Interviewer: One side chain stands out on this target: a tryptophan in a loop, broad and aromatic, with a proline right beside it. The target is leucine--tRNA ligase, the enzyme that attaches leucine to its transfer RNA, and the chain here may be only one domain of it. The binder is a small two-helix protein.
Target sequence: QASERVILHCAEYEDAVATLSIMLAPMAPHIASEIWKGLSHIPNKLCTHHRWDLDVLQQPWPTVDPEYLQQPDIVDMTVLINNKFCGKVGVPQQVARDAEVIRELVLQSKLGSEYLQGRTITKFFLSPRTALVNFLVQE
Starting binder: VFKIYKKYFKKFKKKYESQIKEIMKSKKRKLLRKFKKRGNYEEAKEALSILNKLESLMMKIMKKIFEFFIRFERERERREREQ

Folding the sequences together gives this model.
């Protein structure tokens, strides 16, 4: 509940929803206009590059942000500890098949700090096709 | 005339869907990077889940609109032939 409110007040989330509305508009202009109207009336706009005073069809077509063209895709790696789901860790796609790098990335993550720090890892298994890693730890 | 538009509609739909996915991929990466800096994985996961659901709904709406247009044009051609 509280995390949903924090997410909704994020400029990047606001931009993502606005972008979807703009892209929907050619196919469903009524629905897109209603979504845009709702978005434009939310006070304290965080995303400033949209023309909130204009209708959705008057917005320029969105472009891919050049900064993120060069960024690797993120794969959500499912993390199991002793065969039980613990959470997910985002890892770059180009290392998603590298067990050694995945092990370190998970250990350095918030999930690793909370659940793996100080524990003896006896084995770990990486399943790249299902984006899954399983840490077997000594109890 | 509409037979020609049907061919171009299929090509347009495929290109349009590809563009949407690429643009939204960029926006999702930007969002994920902000939350990874904060170490707040649960919020990032929830935000991405919501965006994925919205994108999926948009794709379903688009598919239904395309199907309606095709059915409408097929019926219109049938009526014209009966005259």
Where does that tryptophan sit relative to the binder?

Designer: It is the target's Trp61, next to Pro62. The binder's first helix runs past it, with Tyr16 packing against it and Gln19 hydrogen-bonding to it. Further along, Lys27 and Lys34 pair with the target's acidic Asp15 and Glu12. The second helix lies over an oily stretch that includes the target's Ile7, Tyr13, Met23 and Met27. One caution: the structures are computed, and the effects on binding, however plausible, are predictions and not measurements.

Interviewer: Let's start on helix 2, then. Does Ile50Asn render the binder less effective at binding the target?

Designer: No; it is predicted to be equally effective, so the starting design remains the running best. Ile50 packs on the target's Tyr13, and Asn50 still does. Asparagine is polar where isoleucine is oily, so this contact probably doesn't depend much on greasiness.

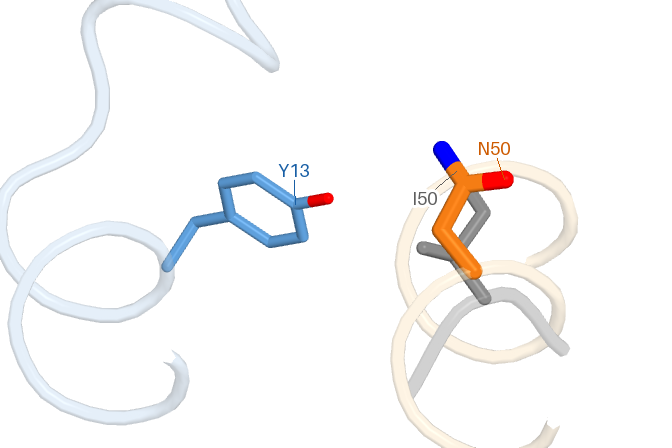
Ile50Asn in close-up, with the old side chain gray, the new one orange and the target's Tyr13 blue. These views use one predicted model apiece and draw its polar contacts as dashes; the text counts only contacts that most of the models share.

Interviewer: Could I trouble you to assess whether Glu46Phe turns this binder into a better or a worse one?

Designer: Neither; the modelled binding stays comparable, and the running best is unchanged. Glu46, on helix 2, hydrogen-bonds to the target's Ser3 but sits close to Glu4, which carries the same negative charge. Phe46 gives up both and packs on Leu8 instead. Losing a hydrogen bond and an awkward like-charge pairing together may roughly cancel out.

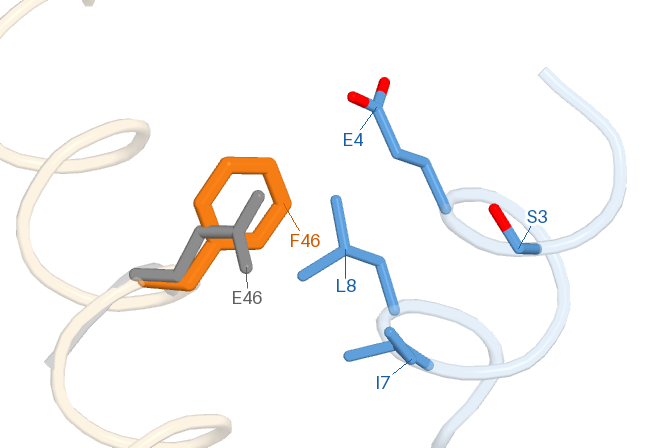
Glu46Phe beside the target's Ser3, Glu4, Ile7 and Leu8.

Interviewer: Quick sanity check on Gly39Thr, in the loop between the helices: gain, loss, or wash?

Designer: A wash, by prediction, and the variant is not carried forward. Neither Gly39 nor Thr39 has a steady contact with the target. Two contacts on helix 2 drop out, Ile50 with Tyr13 and Ile65 with Ala28, yet the predicted binding holds. This loop position seems to have little direct say in the interface.

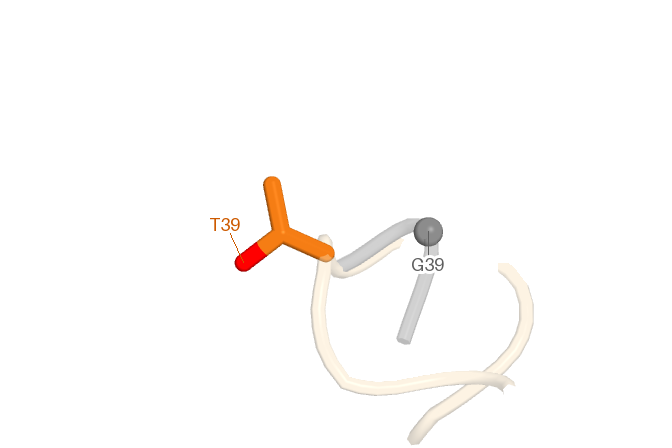
Gly39Thr in the loop, the old binder laid onto the new pose, with no target residue close enough to be drawn.

Interviewer: Near the end of helix 2, does Ile65Trp render the binder less effective at binding the target?

Designer: No; equally effective in the model, so the running best stands. Ile65 packs on the target's Met27 and Ala28. Trp65 keeps Met27 but loses Ala28, and Met24 on helix 1 loses its contact with Ala16. The larger aromatic ring brings no extra contact here, which may be why it brings no predicted benefit.

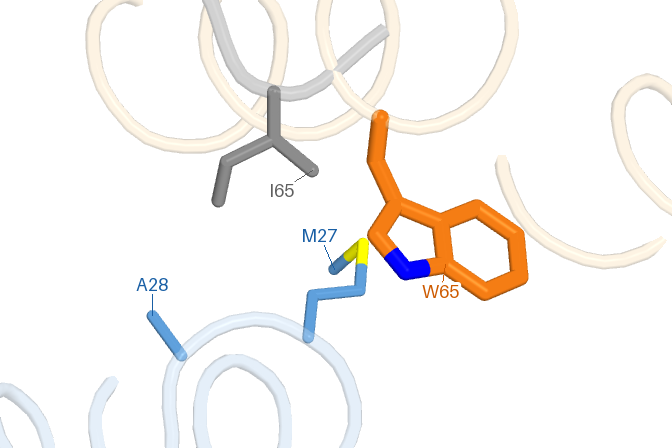
Ile65Trp against the target's Met27 and Ala28.

Interviewer: Could I trouble you to assess whether Glu43Leu makes a better or a worse binder?

Designer: Neither; it is expected to bind about as well, and the running best stays put. Glu43, early in helix 2, packs on the target's Ser3 and Ile7. Leu43 keeps Ser3 and trades Ile7 for Val6. Glutamate's charge has no partner among these contacts, so losing it plausibly costs little.

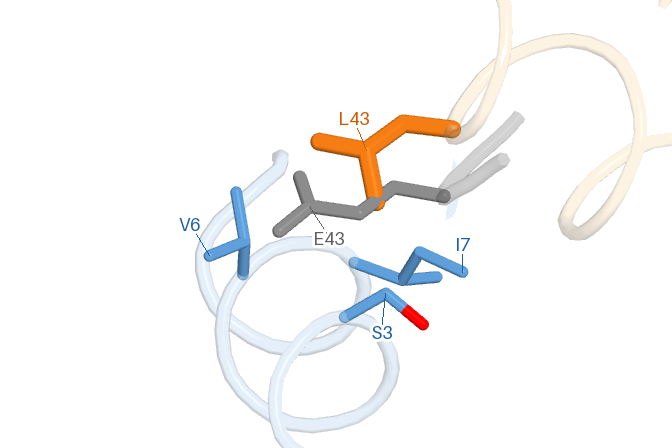
Glu43Leu near the target's Ser3, Val6 and Ile7.

Interviewer: Quick sanity check on Leu51Arg: gain, loss, or wash?

Designer: A loss, on the predictions, and the running best is kept. Leu51 sits mid-helix 2, packing on the target's Tyr13 and Ala16. With Arg51 the model no longer settles on a dependable binding arrangement, so there are no new contacts to read. My inference is that arginine is too long, and perhaps too charged, for a spot that leucine fills neatly.

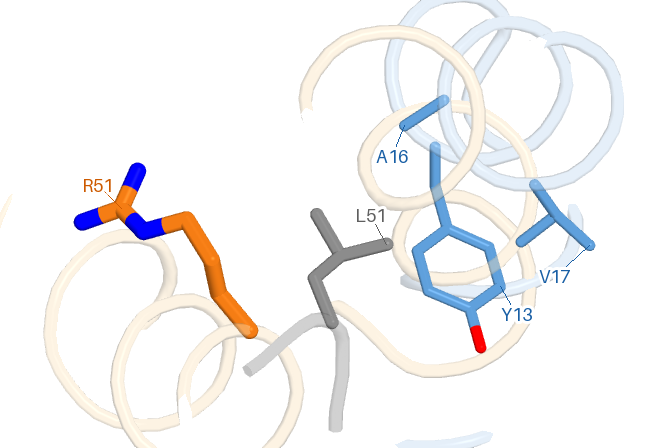
Leu51Arg laid onto the earlier design's pose, near the target's Tyr13, Ala16 and Val17.

Interviewer: Back to helix 1. Does Phe35Trp render the binder less effective at binding the target?

Designer: No; equally effective, as far as the model can tell, and the running best carries on. Phe35 only grazes the target's Ile7. Trp35 packs properly on Ile7 and also reaches Cys10, while Ile65 loses Ala28 at the far end of helix 2. A bigger ring does find more surface here, but the extra contact doesn't translate into stronger predicted binding.

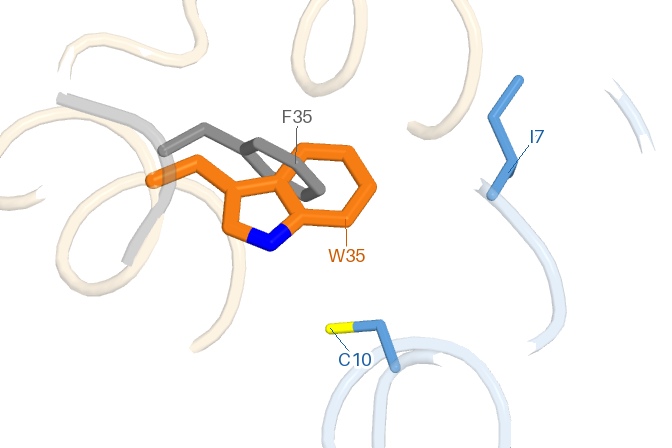
Phe35Trp beside the target's Ile7 and Cys10.

Interviewer: Returning to position 46, could I trouble you to assess whether Glu46Gln gives a better or a worse binder?

Designer: Neither; predicted binding stays comparable, with no change to the running best. Gln46 removes the like charge near the target's Glu4, but the hydrogen bond to Ser3 goes too, leaving only a light touch on Ile7. The binder also shifts in its pose, so the comparison isn't purely local. As with Phe46, the loss and the relief may offset each other.

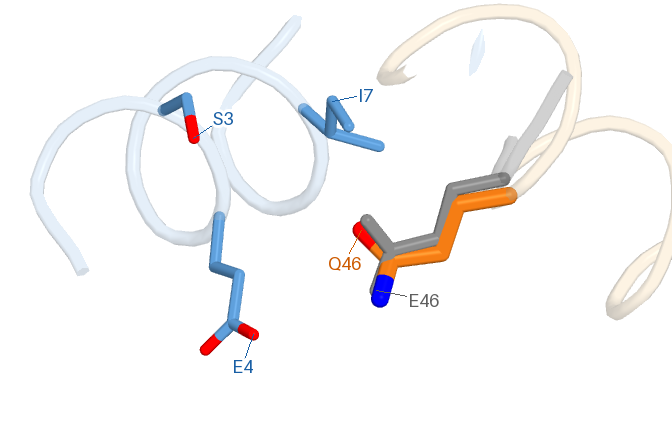
Glu46Gln near the target's Ser3, Glu4 and Ile7.

Interviewer: And position 51 again, with an oily residue this time. Quick sanity check on Leu51Trp: gain, loss, or wash?

Designer: Another predicted loss, so Leu51 stays in the running best. Trp51 is uncharged, yet the model again fails to find an arrangement it can stand behind. Arginine and tryptophan differ in charge but are both much larger than leucine, so size is the likelier common problem beside Tyr13 and Ala16.

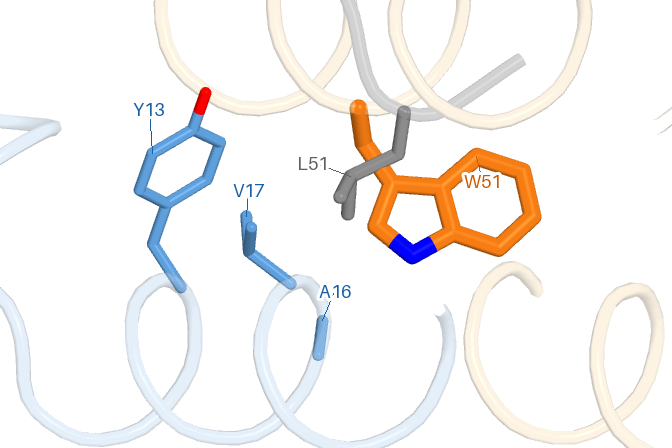
Leu51Trp laid onto the earlier design's pose, near the target's Tyr13, Ala16 and Val17.

Interviewer: Does Tyr41Glu, at the start of helix 2, render the binder less effective at binding the target?

Designer: No; the prediction is equal effectiveness, and the running best remains. Neither Tyr41 nor Glu41 holds a steady contact with the target, so swapping an aromatic ring for a negative charge changes little at the interface itself. The one listed loss is distant: Ile65 lets go of Ala28.

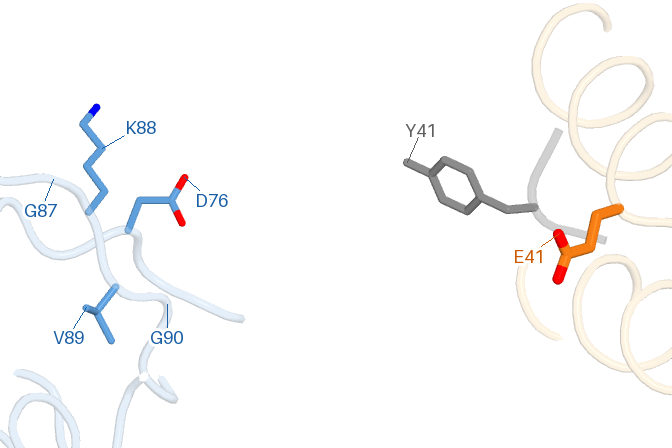
Tyr41Glu, with the target's Asp76, Gly87, Lys88, Val89 and Gly90 drawn nearby.

Interviewer: Could I trouble you to assess whether Lys34Tyr turns this into a better or a worse binder?

Designer: Neither; the computed binding is comparable, and the running best doesn't move. Lys34, on helix 1, forms a salt bridge with the target's Glu12. Tyr34 can't, being uncharged, but it still packs on Glu12 and adds Cys10. The added aromatic contact plausibly makes up for the lost charge pairing.

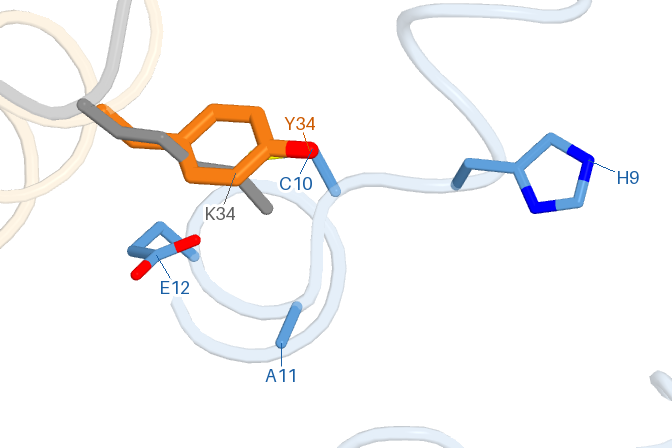
Lys34Tyr near the target's His9, Cys10, Ala11 and Glu12.

Interviewer: Two mutations together now. Quick sanity check on Ser26Ala with Tyr41Pro: gain, loss, or wash?

Designer: A wash in the predictions, so neither is carried forward. Ser26, on helix 1, lightly brushes the target's Val64, Asp65 and Tyr68; Ala26 brushes only Val64 and Tyr68. Position 41 has no steady contact before or after. Small changes to such light contacts may simply not register, though a paired test can't say what each mutation does alone.

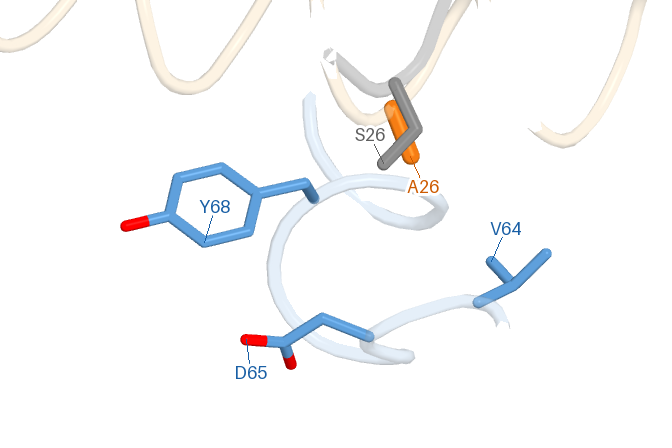
Ser26Ala, from the variant that also carries Tyr41Pro, near the target's Val64, Asp65 and Tyr68.

Interviewer: Does Met62Trp render the binder less effective at binding the target?

Designer: No; equally effective by prediction, and the running best stays. Met62, on helix 2, packs on the target's Met27, and so does Trp62. Elsewhere, Lys36 gains a hydrogen bond to the backbone of Gln94, while Tyr16 loses Met27 and Ile50 loses Tyr13. The wider ring keeps the local contact without extending it.

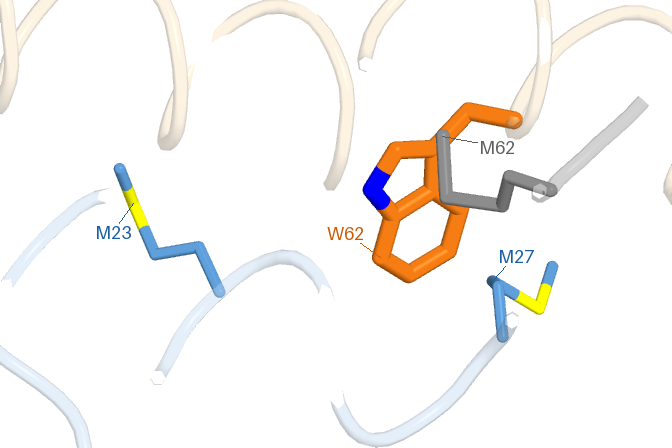
Met62Trp against the target's Met23 and Met27.

Interviewer: Another pair, both on helix 1. Could I trouble you to assess whether Arg29Asn with Leu32Tyr makes a better or a worse binder?

Designer: A better binder, according to the model, and the pair becomes the running best. Asn29 keeps what Arg29 has, a hydrogen bond to the backbone of the target's Tyr68 plus packing on that residue. Leu32 has no steady contact, whereas Tyr32 packs on Pro72. An aromatic ring against proline is a plausible source of the gain, but the mutations come together, so the credit can't be divided.

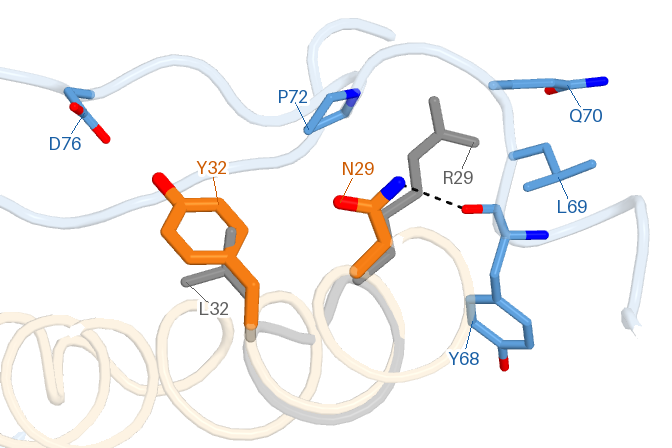
Arg29Asn and Leu32Tyr, the old binder laid onto the new pose, near the target's Tyr68, Leu69, Gln70, Pro72 and Asp76.

Interviewer: From that new running best, quick sanity check on Glu22Ile: gain, loss, or wash?

Designer: A loss, and a large one in the predictions, so Glu22 is kept. Glu22, on helix 1, packs on the target's Val64 and Leu69. Ile22 holds Val64 but swaps Leu69 for Tyr68. Nearby, Asn29 drops its hydrogen bond to Tyr68's backbone for one to its side chain, and Lys30 loses Glu12. These reshuffled contacts don't fully explain so big a drop.

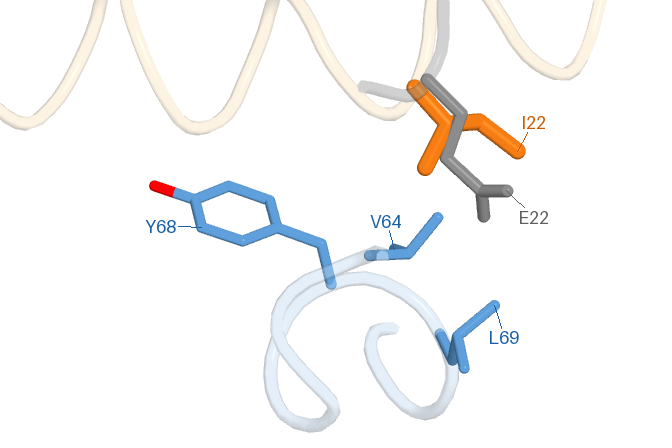
Glu22Ile near the target's Val64, Tyr68 and Leu69.

Interviewer: Does Glu46Asp render the binder less effective at binding the target?

Designer: No; equally effective, on the model's reckoning, and the running best is unchanged. Here Glu46 hydrogen-bonds to the target's Ser3 and packs on Ile7. Asp46 keeps the charge but loses both contacts, probably because it is shorter. Phenylalanine, glutamine and aspartate all lose the Ser3 bond without a predicted penalty, so that bond seems to contribute little.

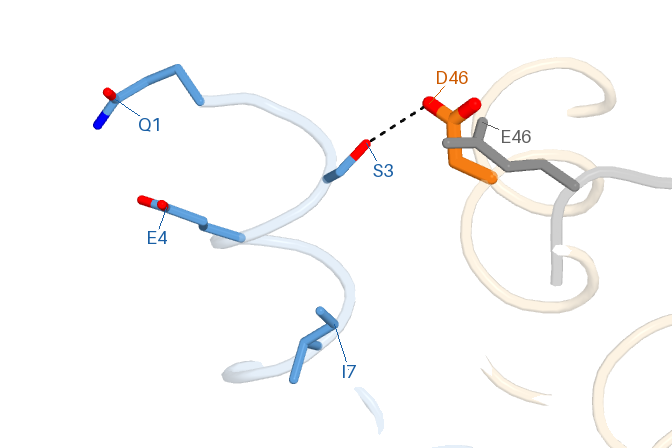
Glu46Asp near the target's Gln1, Ser3, Glu4 and Ile7.

Interviewer: Could I trouble you to assess whether Met24Trp, on helix 1, turns this binder into a better or a worse one?

Designer: A better binder, by prediction, and it becomes the running best. Met24 packs on the target's Leu20 and Met23. Trp24 keeps both and adds Ala16. The likely reason is its larger oily surface, which suits these nonpolar neighbours. Some contacts around it change too: Ile23 now reaches Trp61, while Lys27 no longer packs on Ala16.

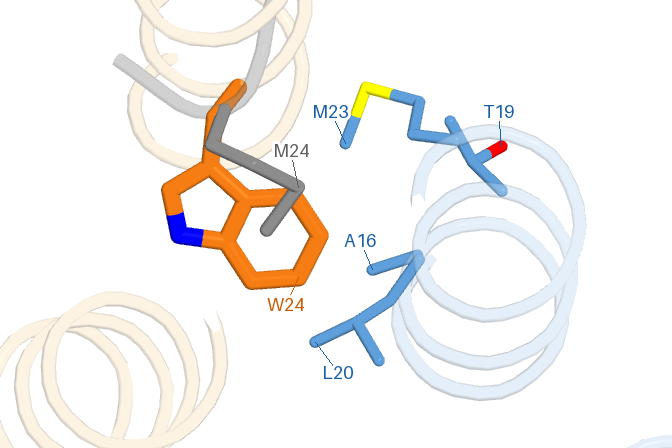
Met24Trp against the target's Ala16, Thr19, Leu20 and Met23.

Interviewer: Position 65 once more. Quick sanity check on Ile65Glu: gain, loss, or wash?

Designer: A gain, in the model's view, and Glu65 joins the running best. Glu65 still packs on the target's Met27 and Ala28, as Ile65 does. Arg33 gains a hydrogen bond to the backbone of Gln70, and Ile61 gains Leu24. The local contacts don't explain why a charged residue should do better against two nonpolar ones, so I would leave the cause open.

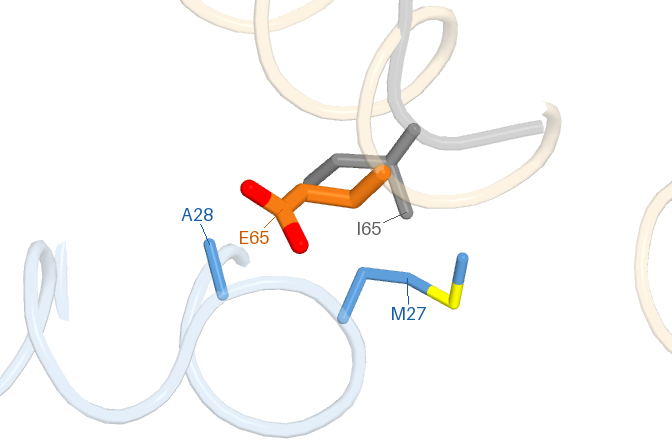
Ile65Glu against the target's Met27 and Ala28.

Interviewer: Back to the tryptophan we opened with. Does Gln19Glu render the binder less effective at binding the target?

Designer: No; it is predicted to be equally effective, so the running best keeps Gln19. Both residues hydrogen-bond to the target's Trp61, and Glu19 packs on it as well. Phe66, meanwhile, loses Met27. Since the hydrogen bond survives, the added charge apparently makes little difference.

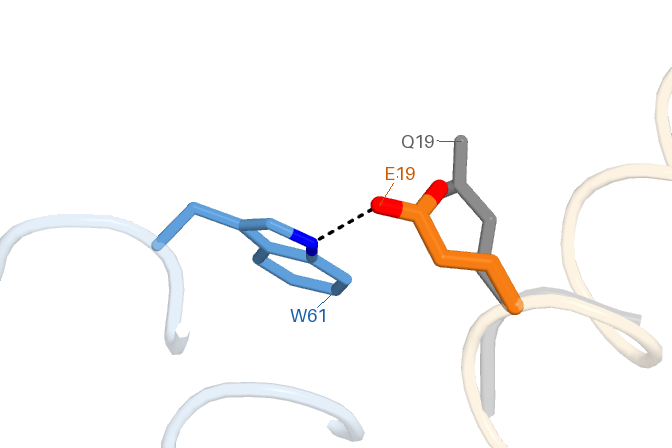
Gln19Glu beside the target's Trp61, the old binder laid onto the new pose.

Interviewer: So which design finishes as the overall best?

Designer: The one carrying Met24Trp, Arg29Asn, Leu32Tyr and Ile65Glu. Its predicted binding is far stronger than the starting design's.
Final binder: VFKIYKKYFKKFKKKYESQIKEIWKSKKNKLYRKFKKRGNYEEAKEALSILNKLESLMMKIMKKEFEFFIRFERERERREREQ

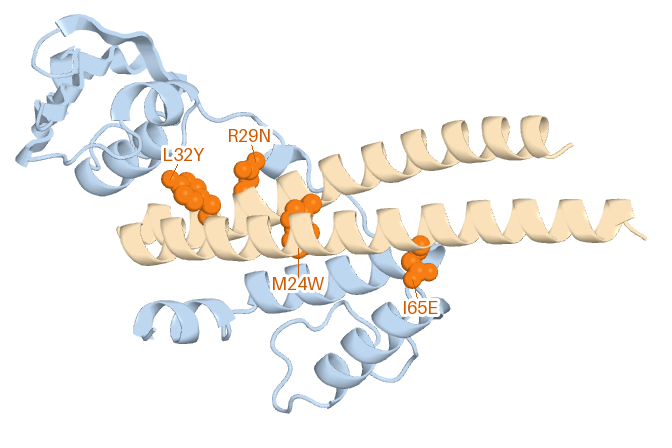
The whole final complex, target pale blue and binder pale orange, with the side chains that differ from the start as orange spheres.

Interviewer: What does this target want from a binder, then?

Designer: The predictions favor a snug, oily centre. Position 24 does better with a broad aromatic, Trp over Met, against Ala16, Leu20 and Met23. Position 51 wants a leucine beside Tyr13 and Ala16; avoid large replacements there, since both Arg and Trp are predicted to weaken binding.

Along the edge of helix 1, keep Glu22, because isoleucine is predicted to be much worse. Asn29 and Tyr32 are favored as a pair, with their separate shares unknown. At position 65, glutamate is favored over isoleucine, while tryptophan merely matches isoleucine in the earlier background.

Other positions look forgiving to the changes tried: 19, 34, 35, 43, 46, 50 and 62 all touch the target, yet their substitutions come out level. Lys27's salt bridge with Asp15 and Tyr16's contacts around Trp61 persist in the final model, but no variant tests them, so keeping them is sensible rather than proven. The broader lesson is that an added contact doesn't guarantee a predicted gain, and a lost one doesn't guarantee a loss.